Scientist: The target is a bacterial protein with a putative restriction endonuclease domain, and this sequence may be just one domain of it. The site centres on a beta strand and its neighbouring loops and helices, and the binder is an 88-residue minibinder.

The target sequence: MQWQDICDDKLLQDLPYKIELNQWGQIVMSPAKIKHGFYQNRIGSLLEQLTTEGEAMIECAIQTADNVKVADVAWASDARADIILDEVFASVAPEICVEVLSASNTPKEMEFKKTLYFDAGAQEVWICDRHGNLTFFNQEQQLKTSNFVPDFPLQIKRRNQK

The starting binder: GDLDFEPMEVWVLDYEGYRVFVGKLRPESDDEDAEPEYAGAVLVFSLDGELLAIFPFTDDEFESFDFNDEELSRAEAVRAADEYLASQ

Folding the sequences together gives this model.
Amino acid sequence: MQWQDICDDKLLQDLPYKIELNQWGQIVMSPAKIKHGFYQNRIGSLLEQLTTEGEAMIECAIQTADNVKVADVAWASDARADIILDEVFASVAPEICVEVLSASNTPKEMEFKKTLYFDAGAQEVWICDRHGNLTFFNQEQQLKTSNFVPDFPLQIKRRNQK
Amino acid sequence: GDLDFEPMEVWVLDYEGYRVFVGKLRPESDDEDAEPEYAGAVLVFSLDGELLAIFPFTDDEFESFDFNDEELSRAEAVRAADEYLASQ
């Protein structure tokens, strides 16, 4: 399948799954849980709150070496947003790509996905674990803080938490 | 259902008024320490998105089947869908 075929398929889009493609053109499906969506929404909101340029987006489709992958949250500079916002899938990755882990993700799968995003042009990849803890990476190493958003919190908490 | 799958790597087709998936699946697990194990299956859905039937691969079929071969996978999906239709 091609990505446009997925975008035009209402039955696939109505399923409670995140949909990606692999190098063979197979559909890769992952369950979408409420907690996963909570982290996506909060991270996207904080990206917009804590940046003065660029655009945050949810479920950003990106062309990678392993076909189209969907970053759970992304932030693109104004320059990259001008390129990608009208595309069906991003021809260049946003500078920040965020993955929110589900219960079934393995460390090997996450390392592979980080490589795909960096090869596609991402400058930082963030991993949000099942507990809302964020880890920031550039292509070489884990970072203590984001170079784009230095004030971004290391843990996503509910508003009623201290 | 009986088989909640995550992640799924599947081919999809519409056949005789059904939506049919075929490929590698793994059962959803709450145990984050468990090694994920893949299984093979054909899933028959209604066009409204209801799961109607599951045709699991045996262990021997799973080990020998080339799931990356689209034509072979579509042929297996058709065989399973015909079996479902015959059971109606």
């Amino acid at each position: 399948m091609q990505w446009q075929d997925i975008c035009d398929d209402k039955l696939l889009q109505d399923l409670p799954y995140k949909i990606e493609l692999n190098q063979w053109g197979q559909i890769v499906m992952s369950p979408a849980k409420i907690k996963h969506g909570f982290y996506q929404n909060r991270i996207g909101s904080l990206l917009e709150q804590l940046t003065t340029e660029g655009e945050a987006m949810i479920e950003c489709a990106i062309q990678t070496a392993d076909n189209v992958k969907v970053a759970d949250v992304a932030w693109a500079s104004d320059a990259r947003a001008d390129i990608i916002l009208d595309e069906v899938f991003a021809s260049v990755a946003p500078e920040i790509c965020v993955e929110v882990l589900s219960a079934s993700n393995t460390p090997k799968e996450m390392e592979f996905k980080k490589t795909l995003y960096f090869d596609a042009g991402a400058q930082e990849v963030w991993i949000c674990d099942r507990h809302g803890n964020l880890t920031f990476f550039n292509q070489e190493q884990q970072l203590k803080t984001s170079n784009f958003v230095p004030d971004f919190p290391l843990q996503i908490k509910r508003r009623n938490q201290k | 259902g009986d088989l909640d799958f995550e992640p799924m790597e599947v081919w999809v087709l519409d056949y005789e008024g059904y939506r049919v998936f075929v490929g590698k699946l793994r059962p959803e697990s709450d145990d984050e320490d468990a090694e994920p194990e893949y299984a093979g299956a054909v899933l028959v859905f209604s066009l409204d998105g209801e799961l109607l039937a599951i045709f699991p691969f045996t262990d021997d079929e799973f080990e020998s089947f080339d799931f990356n071969d689209e034509e072979l996978s579509r042929a297996e999906a058709v065989r399973a869908a015909d079996e479902y239709l015959a059971s109606q």

How do they meet?

Colleague: The binder's first strand pairs with the target's strand, with backbone hydrogen bonds from binder Met8 and Val10 to target Met29 and Ile27, respectively. All structures and binding changes here are computed predictions, not measurements.

Scientist: What happens with the binder replacements Glu6Val/Asn68Arg?

Colleague: Predicted binding is improved, and this mutant becomes the running best. In the first strand, Val6 keeps the glutamate's contact with target Pro31 but gives up hydrogen bonds to Ser102 and Ser104. In a loop, Arg68 rests against target Trp24, as the asparagine does. Binder Pro7 also gains contact with target Met29. Neither replacement can take the credit alone.

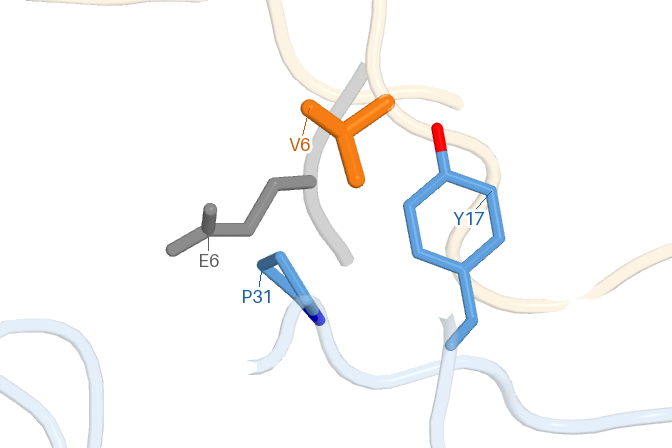
Glu6Val, with the old side chain gray, the new one orange, and target Tyr17 and Pro31 blue. In every panel, a dashed line is a polar contact in that particular model; a bond that most other predictions lack is treated as absent in the text.

Scientist: On that background, what about Arg68Glu?

Colleague: That gives a predicted loss, so Arg68 stays. Both side chains touch target Trp24, but an aromatic face may suit a positive charge better than a negative one.

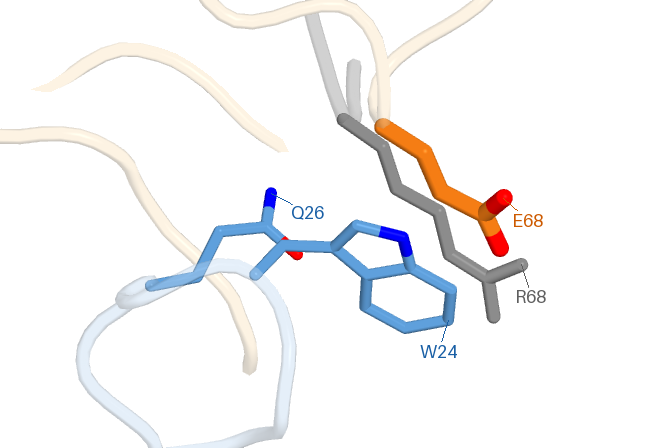
Arg68Glu with target Trp24 and Gln26.

Scientist: And Val12Ile, in the first strand?

Colleague: Predicted binding is essentially unchanged. The larger isoleucine still meets target Ile27 and trades Met1 for Leu12, while binder Phe21 loses target Leu12 and binder Glu32 loses its packing against target Arg130. The extra carbon seems merely to redistribute contacts. Val12 stays.

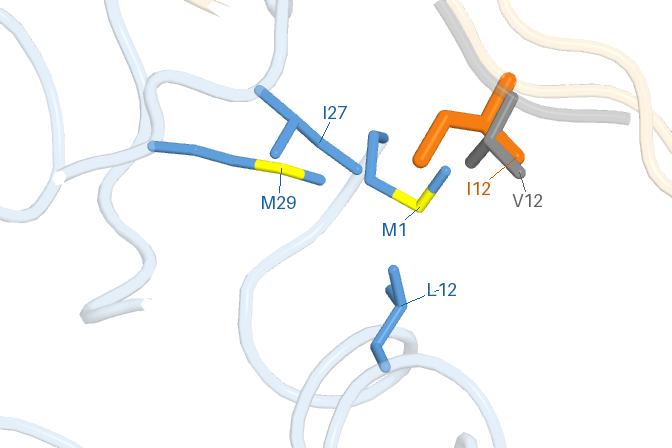
Val12Ile among target Met1, Leu12, Ile27 and Met29.

Scientist: How does the loop replacement Phe67Ile fare?

Colleague: It is expected to be a weaker binder, so Phe67 remains. The backbone hydrogen bond to target Gln26 gives way to a glancing contact, although binder Phe21 picks up target Leu15. Isoleucine branches close to the backbone, which may disturb the loop shape behind that bond.

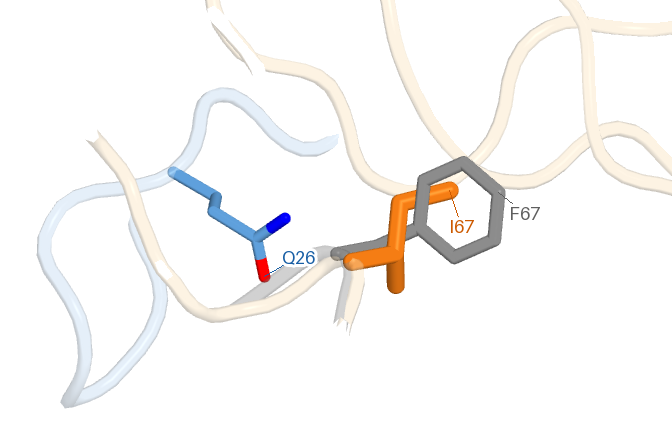
Phe67Ile beside target Gln26.

Scientist: What about Arg26Ala/Glu32Met/Leu47Ala?

Colleague: Predicted binding is about the same, and the running best stands. In the second strand, Ala26 loses the contact with target Ser104. In the loops, Ala47 only brushes target Leu11, which the leucine lies against, and Met32 exchanges a salt bridge to target Arg130 for packing against Ser102, Ala103 and Arg130. Either the old contacts matter little or the changes offset one another.

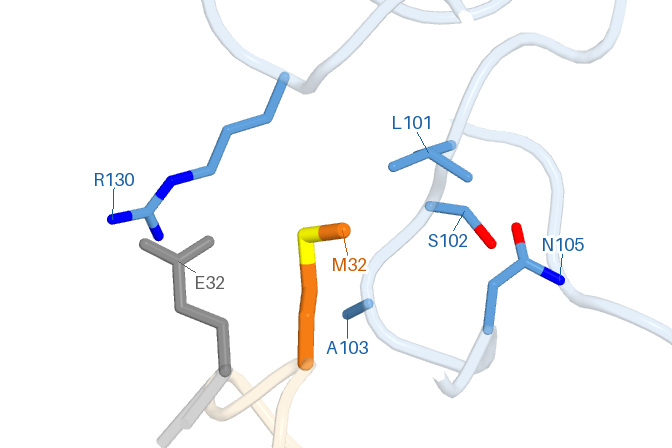
Glu32Met with target Leu101, Ser102, Ala103, Asn105 and Arg130.

Scientist: Back in the first strand, what does Glu9Leu do?

Colleague: Predicted binding is reduced, so Glu9 stays. The glutamate grazes target Asn22, Gln26, Ile27 and Val28, whereas leucine settles against Val28. Binder Pro7 loses target Met29, though other contacts appear. The nearby target amides may favor a polar partner, but the contacts give no clear explanation.

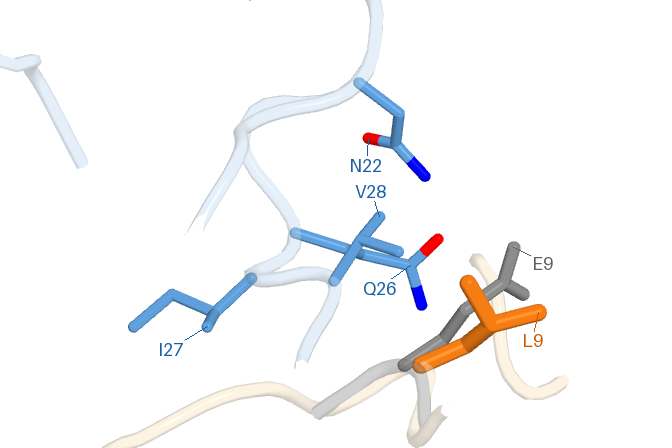
Glu9Leu with target Asn22, Gln26, Ile27 and Val28.

Scientist: And next door, Val10Tyr?

Colleague: The predicted loss is large, and the mutant is dropped. Valine's backbone pairs with target Ile27, but with tyrosine the binder cannot be placed reliably. Plausibly, the ring is too bulky to let the strands meet.

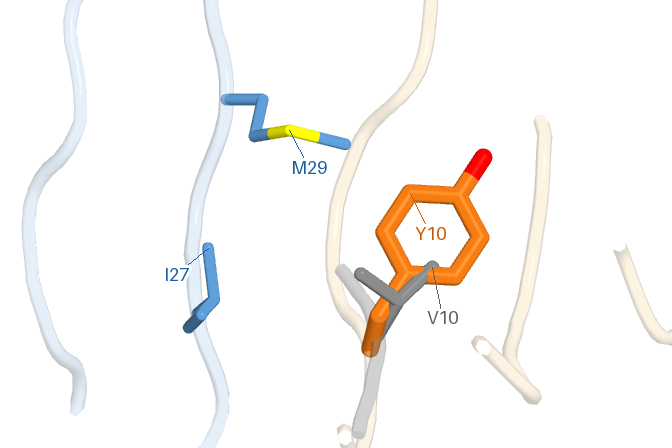
Val10Tyr with target Ile27 and Met29.

Scientist: What about Asp33Glu, in a loop?

Colleague: Predicted binding holds roughly level. Neither acidic side chain makes lasting contact with the target, and Asp33 is retained.

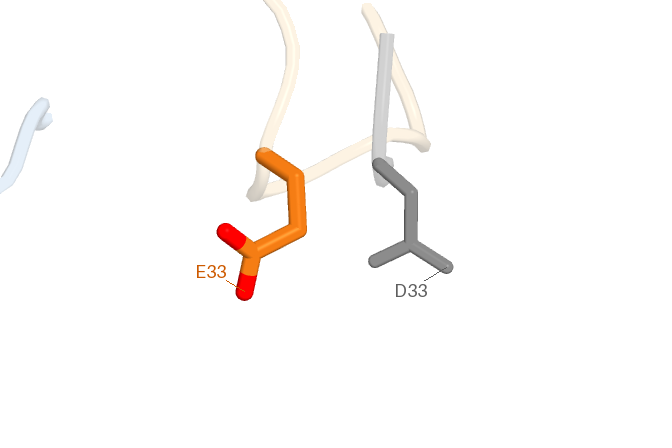
Asp33Glu, with no target residue near enough to draw.

Scientist: How does Val10Thr/Arg26Lys/Arg68Asp compare?

Colleague: It is expected to be a much weaker binder and is set aside. The old residues meet target Ile27, Ser104 and Trp24, respectively, while the mutant's placement is too uncertain to read. An acid at 68 echoes Arg68Glu, and threonine brings a hydroxyl near hydrophobic Ile27, but the blame cannot be divided.

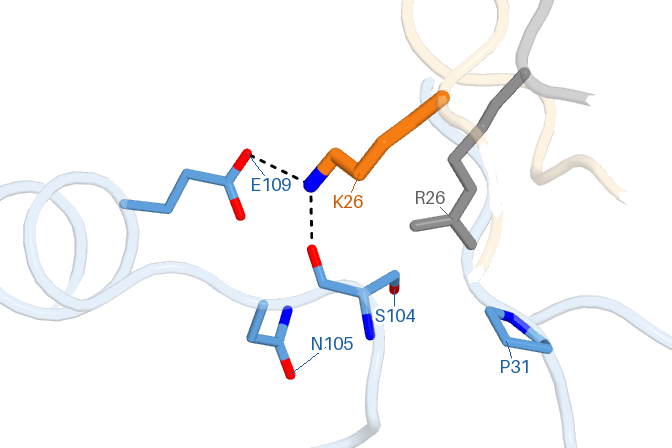
Arg26Lys with target Pro31, Ser104, Asn105 and Glu109.

Scientist: And Trp11Gly/Arg68His?

Colleague: Predicted binding is sharply reduced, so neither is kept. In the running best, Trp11 lies against target Gly25 and Gln26, and Arg68 against Trp24. The mutant has no dependable bound arrangement. Glycine removes the ring and tends to destabilize strands, though the histidine may contribute too.

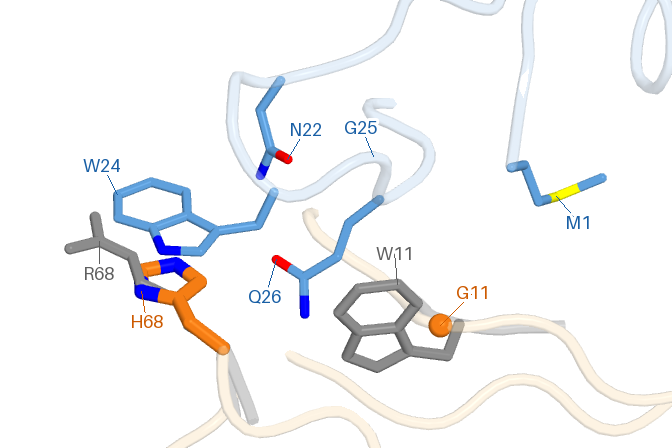
Trp11Gly/Arg68His with target Met1, Asn22, Trp24, Gly25 and Gln26.

Scientist: What about Trp11Tyr/Arg26Asn/Arg68Asp?

Colleague: This brings a large predicted loss and is also discarded. The replaced residues touch target Gly25, Gln26, Ser104 and Trp24, and no trustworthy new contacts emerge. With two other replacements present, including an acid at 68, tyrosine cannot be judged alone.

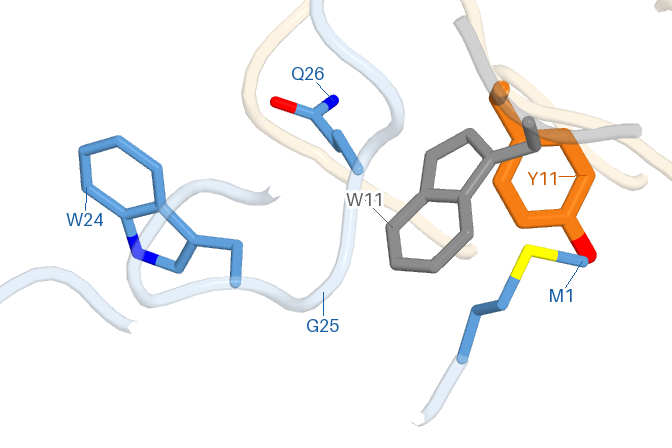
Trp11Tyr with target Met1, Trp24, Gly25 and Gln26.

Scientist: What does Asp59Ala do, in the first helix?

Colleague: It gives a predicted gain and joins the running best. Neither residue steadily touches the target, so contacts don't explain it. Alanine favors helices more than aspartate does and might steady the binder's fold.

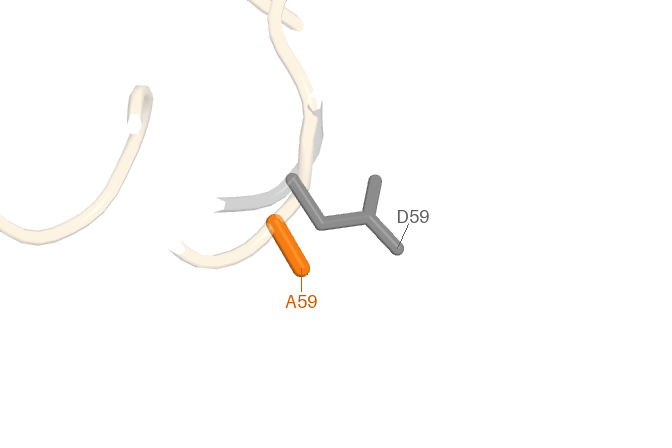
Asp59Ala, with no target residue within drawing range.

Scientist: From there, what about Val10Ala?

Colleague: Predicted binding is reduced, so the running best keeps valine. The backbone hydrogen bond to target Ile27 survives, but the packing against it disappears, which may be the cost in this background. Binder Trp11 also shifts from target Gly25 to Trp24, and binder Arg68 gains a hydrogen bond to target Gln26.

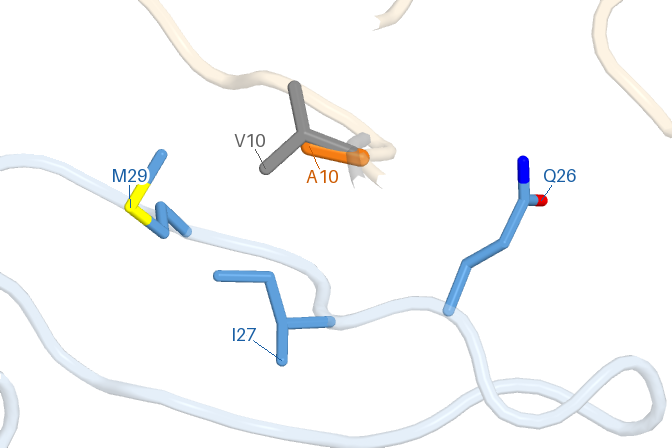
Val10Ala with target Gln26, Ile27 and Met29.

Scientist: And Pro7Gln, in the same strand?

Colleague: This mutant is expected to be a stronger binder and is carried forward. Proline sits against target Pro31 and Ser104, whereas glutamine lightly skims Val28 through Pro31, Ser104 and Glu109. Such faint contacts hardly explain the result. Proline's constrained backbone suits strands poorly, so removing it may ease pairing.

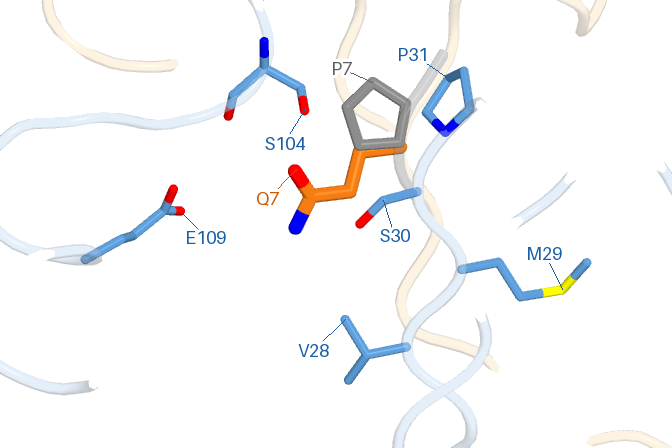
Pro7Gln with target Val28 through Pro31, Ser104 and Glu109.

Scientist: How does Val10Glu/Trp11Tyr/Phe67Trp fare?

Colleague: Predicted binding is greatly reduced, and the running best stands. The old residues supply backbone hydrogen bonds to target Ile27 and Gln26 and cover Trp24 through Gln26, while the mutant finds no convincing position. A charge beside target Ile27 is one suspect, but no replacement is isolated.

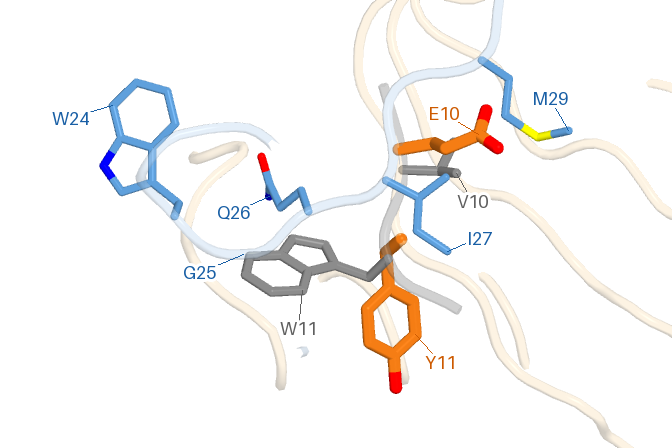
Val10Glu/Trp11Tyr with target Trp24 through Ile27 and Met29.

Scientist: What about Met8Phe/Val10Ala/Leu72Ala?

Colleague: Predicted binding is improved, making this the running best. Phe8 keeps the backbone bond and packing with target Met29 but lacks the methionine's contact with Tyr17. Binder Phe5 leaves target Lys33 for Tyr17, Met29 and Pro31. Binder Leu3 loses a backbone bond to target Tyr17, and binder Glu9 its packing against target Gln26. Ala10 still pairs with target Ile27, and position 72, in the second helix, has no stable target contact either way. Since Val10Ala alone is a predicted loss in the earlier background, its companions or Gln7 may compensate, perhaps through the rearranged aromatic packing.

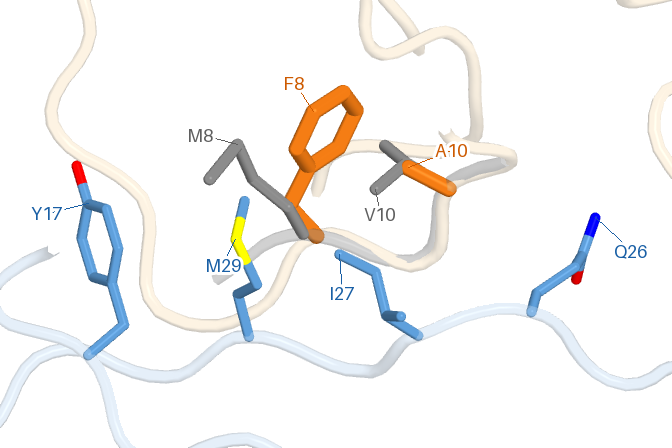
Met8Phe/Val10Ala with target Tyr17, Gln26, Ile27 and Met29.

Scientist: Which design is best overall?

Colleague: That one, carrying Glu6Val/Pro7Gln/Met8Phe/Val10Ala/Asp59Ala/Asn68Arg/Leu72Ala. It is expected to be a much stronger binder than the start, and its interface is modelled with confidence.

Its sequence: GDLDFVQFEAWVLDYEGYRVFVGKLRPESDDEDAEPEYAGAVLVFSLDGELLAIFPFTADEFESFDFRDEEASRAEAVRAADEYLASQ

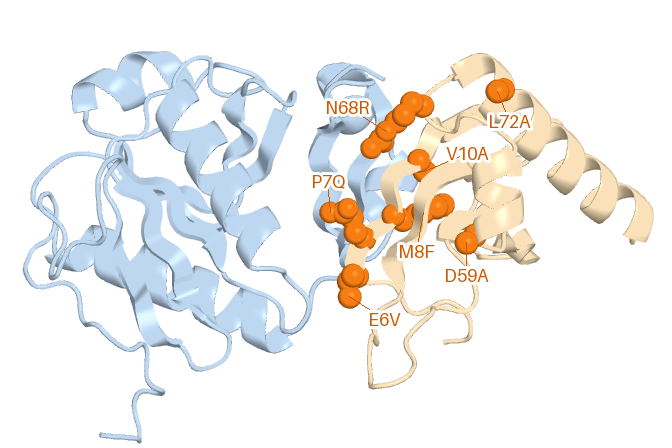
The final complex, with the target pale blue, the binder pale orange and side chains that differ from the start as orange spheres.

Scientist: So what does this target want from a binder?

Colleague: The predictions favor a strand whose positions 8 and 10 pair with the backbone of target Met29 and Ile27, surrounded by hydrophobic side chains such as binder Phe5, Phe8, Val12 and Phe21. Position 10 does best small and nonpolar: valine, or alanine in the final combination. Around target Trp24 and Gln26, they favor binder Trp11, Phe67 and Arg68, though Trp11 is never replaced alone. Binder Glu9 offers a polar partner for target Asn22.

They argue against proline at 7, leucine at 9, a bulky ring at 10, isoleucine at 67 and an acid at 68. Binder positions 26, 32, 33 and 47 appear more forgiving, and alanine at 59 suggests that a position without steady target contact can still improve predicted binding.